# Fitting a minibinder to a helical patch of NrnB

How does a small protein hold on to a helix that displays greasy and charged side chains next to each other? Covering the greasy ones frees them from water, but covering a charge is costly unless it finds a partner. That is the problem posed by this site on oligoribonuclease NrnB from Bacillales.

Target sequence: MHQPAIIHFTDKDLDGESCAILSRIAYAGQEVLVRGVSPYTVSQEIETFIEQELAPGMSVVITDVSVNEKVAALIQKQVARGHSFVLIDHHPTALPLSAKYDWANVVVEEAGKKPSATSLYYDYLIQKGALAPTDVLSHYVELVRAFDTWDWETSGNDQAHQLNLLFYLAERETFADQVIGRLRGEGDDTDQFVFTEWESILIYAEERKIAAYEQKKLRQMKRLPVDIDLDKPKQYTVGVVFLEQYHSTTGSFLCKSDETIDFVAMLDPGKGRISLRTNRDDVDLSVIAAHYGGGGHPKAAGCSFTGLTLKTFVYPALRVH

Starting minibinder: PREPLKMIHRHVGGDKDEMRELLRFWLAKFRGYTEAQIQDLMDQMRGMSTEEMLDFMIDYFER

Predicted starting complex, target first:
């Protein structure tokens, strides 16, 4: 087996892959092996790695995902035997690991600001002396953080959203190679991360597709009164629409289109999901979604198609003239 | 300016409206053209295929 000096397990989204980019920059003189994982597979994959591949001299990095208690105990056993593991995460469900294990570093909020895995890992690498901060790299890390925490929307940081668009427009396996030279300072003499001309054109084309989709969904949306029997019966003005893509940006756009709308219900029959969005502070979508057997956050939640949700959202929308 | 123009042409895959929109964006953002200058070029390319628009723009910048 070829034995890399660094093995890095990370999520497959922009935040997770950007953590892997930081490893490639910080440890450029060493062999770095990146393994993209998901929250659903990571515990089994790390358990298998420990059983079959872990060797002396490896440094194991886990970012943007967490492990179950069984695997955490297995990691601790290996650390006690002298193996090097570090976990960096920002998800609240991982907080118990950081309370229990020195190798687990979980931060949900710091100084009134929400970190991402990339921003935490950047700070960790700098503190460790593995990476020197630069203006361009610090800017890139902030774009990733702002997108991942959704801070970009309220702050007007359109470039953070555009970076995520570029990430999914690029092939995931090649995104790091596409941007890493600029992040190492090998490009133009600049203090910020800048898209190339072609990247800007691709982003613009995708933004046009999103804008056209949003306008189409605005025309298709039905505005209807919906009675929901929570602790007390309450009537909401709900925007109901069928859609299958761009849920977060389209939901936000639709909520802003009409001040009288309490929330938007986005019906996605292909995935069997109803996505709920609101920009109202007086609406708690986690409570509404829980009523329908789902869940989520006060401004973004979801549930499944059931007899009750069909009666509440689907059949009334189909009957509107 | 050959390479950006060729990349736009390849990307749009024969879609004339998309070619015009990406050319407008590129001319404004990266070539500093005014709306009036861009509209004049679009008028000159009226009715062209995407391949003809590519050739027109390459010739325009190489004169």
């Amino acid at each position: 087996m070829h034995q890399p000096a660094i093995i890095h397990f990370t999520d497959k989204d922009l935040d997770g892959e950007s953590c892997a980019i930081l490893s490639r920059i910080a440890y450029a003189g060493q062999e770095v092996l990146v393994r993209g994982v998901s929250p659903y597979t990571v515990s089994q994959e790390i358990e298998t790695f420990i059983e079959q591949e872990l060797a002396p001299g490896m440094s194991v990095v886990i970012t943007d995902v967490s492990v179950n208690e069984k695997v955490a105990a297995l990691i601790q056993k290996q650390v006690a035997r002298g193996h090097s593991f570090v976990l960096i995460d920002h998800h609240p469900t991982a907080l118990p690991l950081s309370a229990k294990y020195d190798w687990a570093n979980v931060v949900v909020e710091e100084a009134g600001k929400k970190p991402s895995a990339t921003s935490l890992y950047y700070d960790y690498l700098i503190q460790k002396g593995a990476l020197a901060p630069t203006d361009v790299l610090s800017h890139y890390v902030e774009l990733v953080r702002a997108f991942d925490t959704w801070d970009w929307e309220t702050s007007g940081n359109d470039q953070a959203h555009q970076l995520n668009l570029l990430f999914y427009l690029a092939e995931r396996e090649t995104f790091a190679d596409q941007v890493i030279g600029r992040l190492r300072g090998e490009g133009d003499d600049t203090d910020q991360f800048v898209f190339t001309e072609w990247e800007s054109i691709l982003i613009y084309a995708e933004e046009r597709k999103i804008a056209a989709y949003e306008q189409k969904k605005l025309r298709q949306m039905k505005r209807l009164p919906v009675d929901i029997d929570l602790d007390k019966p309450k009537q909401y003005t709900v925007g109901v629409v069928f859609l299958e893509q761009y849920h977060s940006t389209t939901g936000s756009f639709l909520c802003k289109s009409d001040e009288t709308i309490d929330f938007v219900a986005m019906l996605d029959p292909g995935k069997g999901r109803i996505s709920l969005r609101t920009n109202r502070d007086d609406v708690d979508l986690s409570v509404i979604a829980a009523h329908y057997g789902g869940g989520g956050h006060p401004k973004a939640a979801g549930c499944s198609f059931t007899g009750l949700t069909l009666k509440t959202f689907v059949y009334p929308a189909l009957r509107v003239h | 300016p050959r390479e950006p123009l060729k990349m736009i042409h390849r990307h749009v895959g024969g879609d004339k409206d998309e070619m015009r929109e990406l050319l407008r964006f590129w001319l404004a953002k990266f070539r500093g053209y005014t709306e009036a200058q861009i509209q004049d070029l679009m008028d000159q390319m009226r009715g062209m295929s995407t391949e003809e628009m590519l050739d027109f723009m390459i010739d325009y910048f190489e004169r």

Every structure and binding change here is computed by a structure prediction model, and none is measured.

The target's patch comprises Glu197, Trp198, Ser200, Ile201, Leu202, Tyr204, Ala205 and Arg208. Residues numbered up to 63 belong to the binder, which meets the patch with its first and second helices. Each trial mutates the baseline, the best design so far.

## Around the target's Ile201

Problem: Leu22, in the binder's second helix, rests against the target's Ile201, Tyr204 and Ala205. Does Leu22Lys weaken or strengthen predicted binding?

Solution: It weakens it greatly, and the model finds no convincing placement for the binder. The likely cause is a charge forced into nonpolar surroundings.

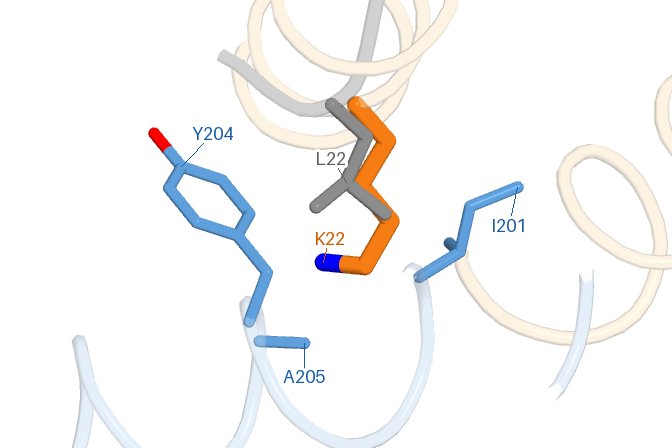
Leu22Lys beside Ile201, Tyr204 and Ala205, with the old side chain in gray, the new one in orange and target residues in blue. Here and below, any dashes link polar atoms that lie close in one sampled model; only those that persist from model to model count as bonds in the text.

Problem: Phe25, about a turn further along, lies on the target's Ser200, Ile201 and Tyr204. Can you tell me whether Phe25Tyr makes a weaker binder in the model?

Solution: Not weaker, just about equivalent, so the baseline keeps phenylalanine. Tyrosine touches the same residues, which suggests that the ring does the work and the hydroxyl is merely tolerated.

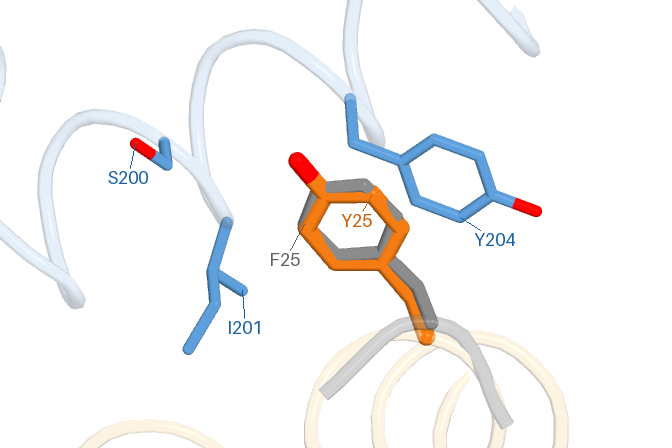
Phe25Tyr with the target's Ser200, Ile201 and Tyr204.

Problem: Ile8, in the first helix, shares the target's Ile201 with Phe25. Is predicted binding gained or reduced with Ile8Val+Phe25Gln?

Solution: Reduced, and sharply, leaving no reliable bound structure. Shortening one side chain and making the other polar probably strips nonpolar cover from Ile201, though we cannot divide the blame.

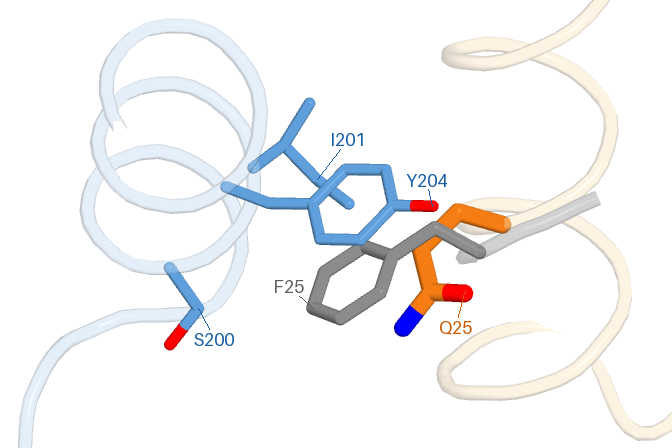
Phe25Gln with the target's Ser200, Ile201 and Tyr204.

## The charged ends of the patch

Problem: Pro4, early in the first helix, only grazes the target's Glu197. Does Pro4Asn weaken or strengthen the modelled interaction?

Solution: It strengthens it, and Asn4 enters the baseline. Asparagine forms a hydrogen bond to Glu197, a plausible source of the gain, since proline has no hydrogen to donate.

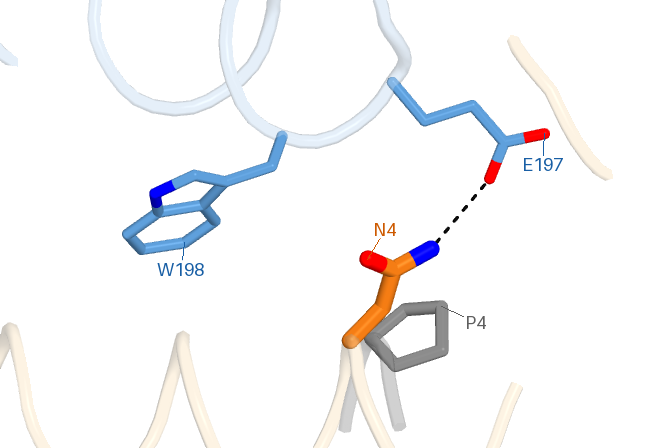
Pro4Asn near the target's Glu197 and Trp198.

Problem: Glu21, in the second helix, lies against the target's Arg208 and forms a salt bridge with it. Tyr33, in a loop, has no lasting contact with the target. Would you expect Glu21Ala+Tyr33His to make a weaker binder?

Solution: The prediction is stronger, in fact, and both mutations are carried forward. Ala21 still touches Arg208, without the salt bridge, while His33 makes no consistent contact. These contacts do not explain the gain, and neither mutation can claim it alone.

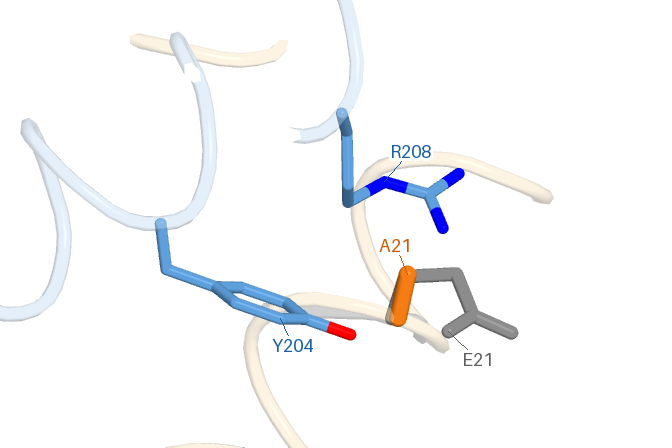
Glu21Ala with the target's Tyr204 and Arg208.

Problem: Phe30, in the second helix, covers the target's Glu197 and Ser200. Is computed binding gained or reduced with Phe30Val?

Solution: Greatly reduced. Valine still meets Glu197 but no longer reaches Ser200. Even polar residues offer surface to lean on, and the broad ring seems to use it better.

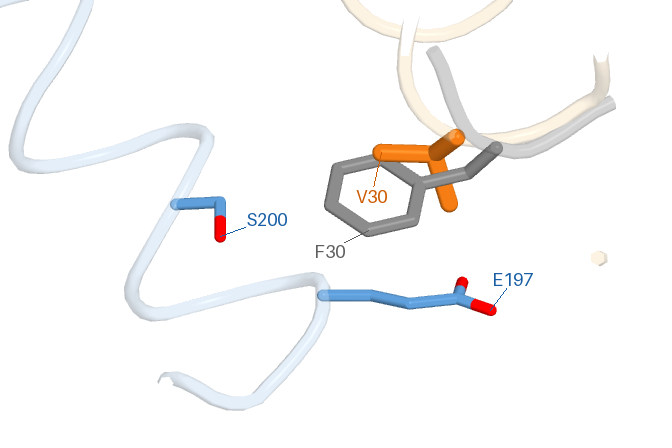
Phe30Val with the target's Glu197 and Ser200.

## Facing the target's Tyr204

Problem: Return to Phe25, with its ring on Ser200, Ile201 and Tyr204. Does Phe25Val weaken or strengthen predicted binding?

Solution: It weakens it severely, and the binder shifts. Val25 now meets Ile201, Tyr204 and Ala205. Elsewhere Ile8 leaves Ile201, Glu18 and Ala21 lose their contacts with Arg208, and the binder's Arg24 comes near that same positive charge. New contacts, Leu22 on Leu202 and Lys29 on Tyr204, do not compensate. Being greasy is apparently not enough here.

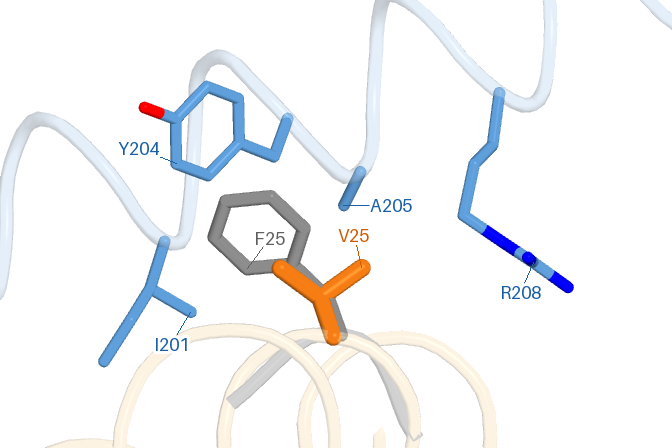
Phe25Val with the target's Ile201, Tyr204, Ala205 and Arg208, the old binder overlaid on the new pose.

Problem: Threonine has valine's shape but carries a hydroxyl. In place of that same ring, does Phe25Thr make a weaker binder in the model?

Solution: Yes, a far weaker one. The binder moves again, and Thr25 touches only Tyr204. Ile8 trades Ile201 for Trp198, Phe30 reaches Ile201 and Lys29 meets Tyr204, while Glu18 and Ala21 again lose Arg208. Only tyrosine has matched phenylalanine here, so a large, flat ring probably sets how the helix sits.

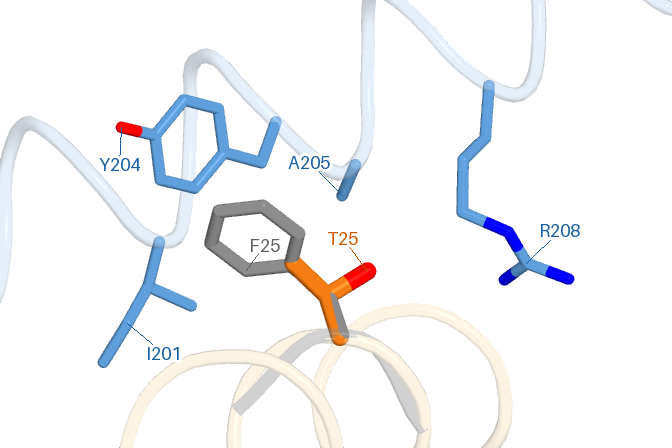
Phe25Thr with the target's Ile201, Tyr204, Ala205 and Arg208, the old binder overlaid on the new pose.

## Along the stretch from Trp198 to Arg208

Problem: The baseline's Asn4 makes a hydrogen bond to the target's Glu197. Is predicted binding gained or reduced with Asn4Leu?

Solution: Gained, and Leu4 joins the baseline. The hydrogen bond disappears, and leucine settles against Trp198 and Ile201 instead. Covering these nonpolar side chains is probably worth more than a bond that must compete with water.

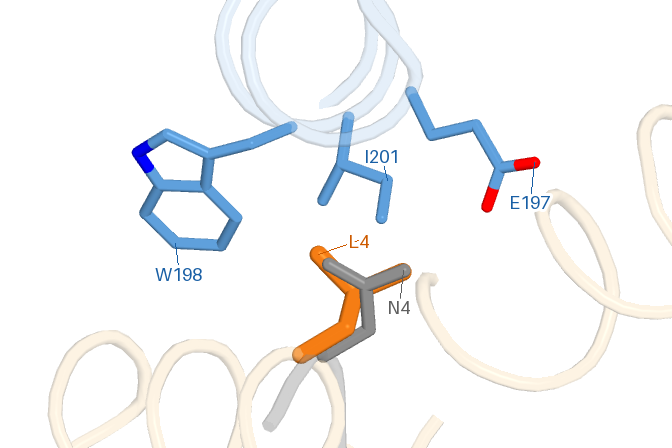
Asn4Leu with the target's Glu197, Trp198 and Ile201.

Problem: Leu22 sits among the target's Ile201, Tyr204 and Ala205. Does Leu22Phe weaken or strengthen the computed interaction?

Solution: It weakens it a great deal. Phenylalanine keeps those neighbors and adds Arg208, but the surroundings rearrange. The binder's His11 moves from Trp198 to Ala205, Ala21 exchanges its Arg208 contact for a backbone hydrogen bond to Tyr204, and Trp26 loses its hydrogen bond to Glu197. Taken with the lysine result, this suggests a spot that is selective for size as well as greasiness.

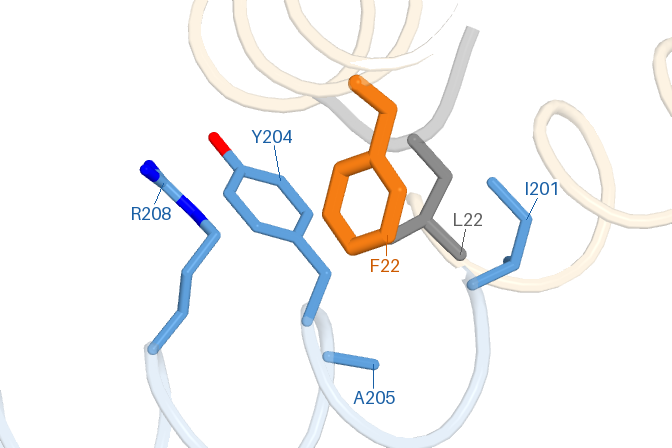
Leu22Phe with the target's Ile201, Tyr204, Ala205 and Arg208.

Problem: Met7, in the first helix, leans on the target's Trp198, and Glu18, in the second, forms a salt bridge with Arg208. Can you say whether Met7Phe+Glu18Trp makes a weaker predicted binder?

Solution: Yes, much weaker. Phe7 touches Trp198 and Leu202, and Trp18 lies on the target's Arg208 and Lys209 with no salt bridge. His11 again slips from Trp198 to Ala205. The added bulk may disturb the fit, but either mutation could be responsible.

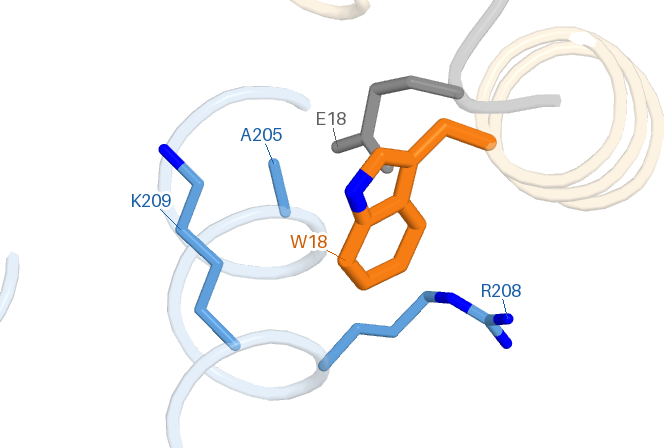
Glu18Trp with the target's Ala205, Arg208 and Lys209.

Problem: Now take Glu18 alone, paired with Arg208, and reverse its charge. Is modelled binding gained or reduced with Glu18Lys?

Solution: Neither; it is essentially unchanged, and Glu18 stays. Lysine just brushes Ala205 and Arg208, perhaps turning its charge toward water. The salt bridge thus appears dispensable, and its loss alone is unlikely to explain the previous trial.

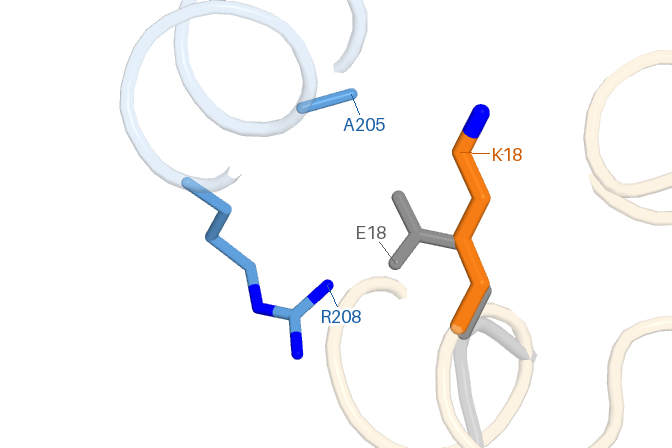
Glu18Lys with the target's Ala205 and Arg208.

Problem: Ile8 presses on the target's Ile201. Does Ile8Arg weaken or strengthen predicted binding?

Solution: It weakens it drastically. Arginine finds no stable contact, and the binder shifts. Leu4 loses Trp198 and Ile201, and His11 loses Trp198. The binder's Glu3 lands against Ile201 and the like-charged Glu197. A long, charged side chain presumably cannot fill this nonpolar seat.

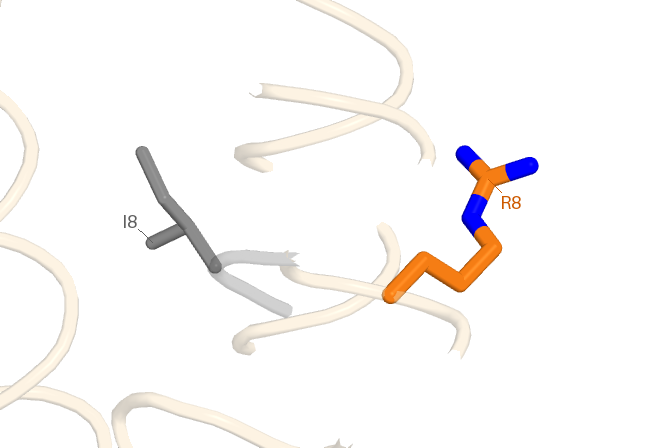
Ile8Arg with the old binder overlaid on the new pose and no target residue near enough to draw.

Problem: Leu4 nestles against the target's Trp198 and Ile201. Would you expect Leu4Phe to make a weaker binder?

Solution: Yes, it is predicted to be weaker, though the loss is not drastic. The ring keeps both neighbors and also touches Glu197. Leucine may simply fit better, but the contacts do not settle why.

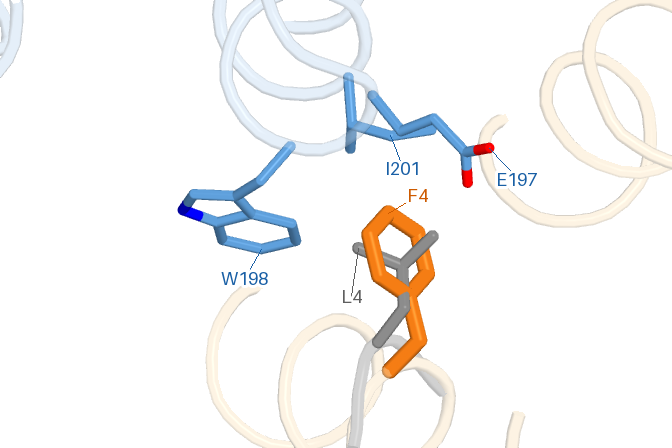
Leu4Phe with the target's Glu197, Trp198 and Ile201.

## What this target wants

The best design differs from the start by Pro4Leu+Glu21Ala+Tyr33His. It is predicted to bind far better, with a confidently modelled interface.

Final sequence: PRELLKMIHRHVGGDKDEMRALLRFWLAKFRGHTEAQIQDLMDQMRGMSTEEMLDFMIDYFER

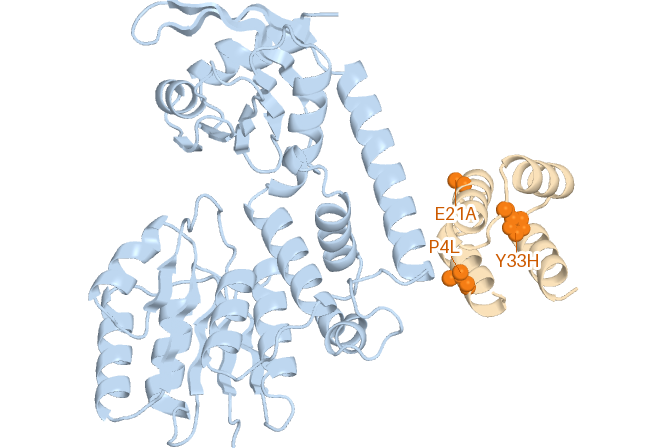
The final complex, with the target in pale blue, the binder in pale orange and the side chains changed from the start as orange spheres.

The predictions favor closely fitted nonpolar cover around the target's Ile201. On the binder, that means leucine at positions 4 and 22, isoleucine at 8, phenylalanine or tyrosine at 25, and phenylalanine over Glu197 and Ser200 at 30. Met7 and His11 rest on Trp198, and Trp26 touches Ile201 and hydrogen bonds to Glu197, although none of these is tested alone.

Salt bridges to the target's Arg208 seem optional: position 18 accepts lysine, and Ala21 is favored when introduced together with His33. The predictions argue against a positive charge at 8 or 22, small branched side chains at 25 or 30, and phenylalanine at 4 or 22, where reaching more of the target comes with weaker computed binding.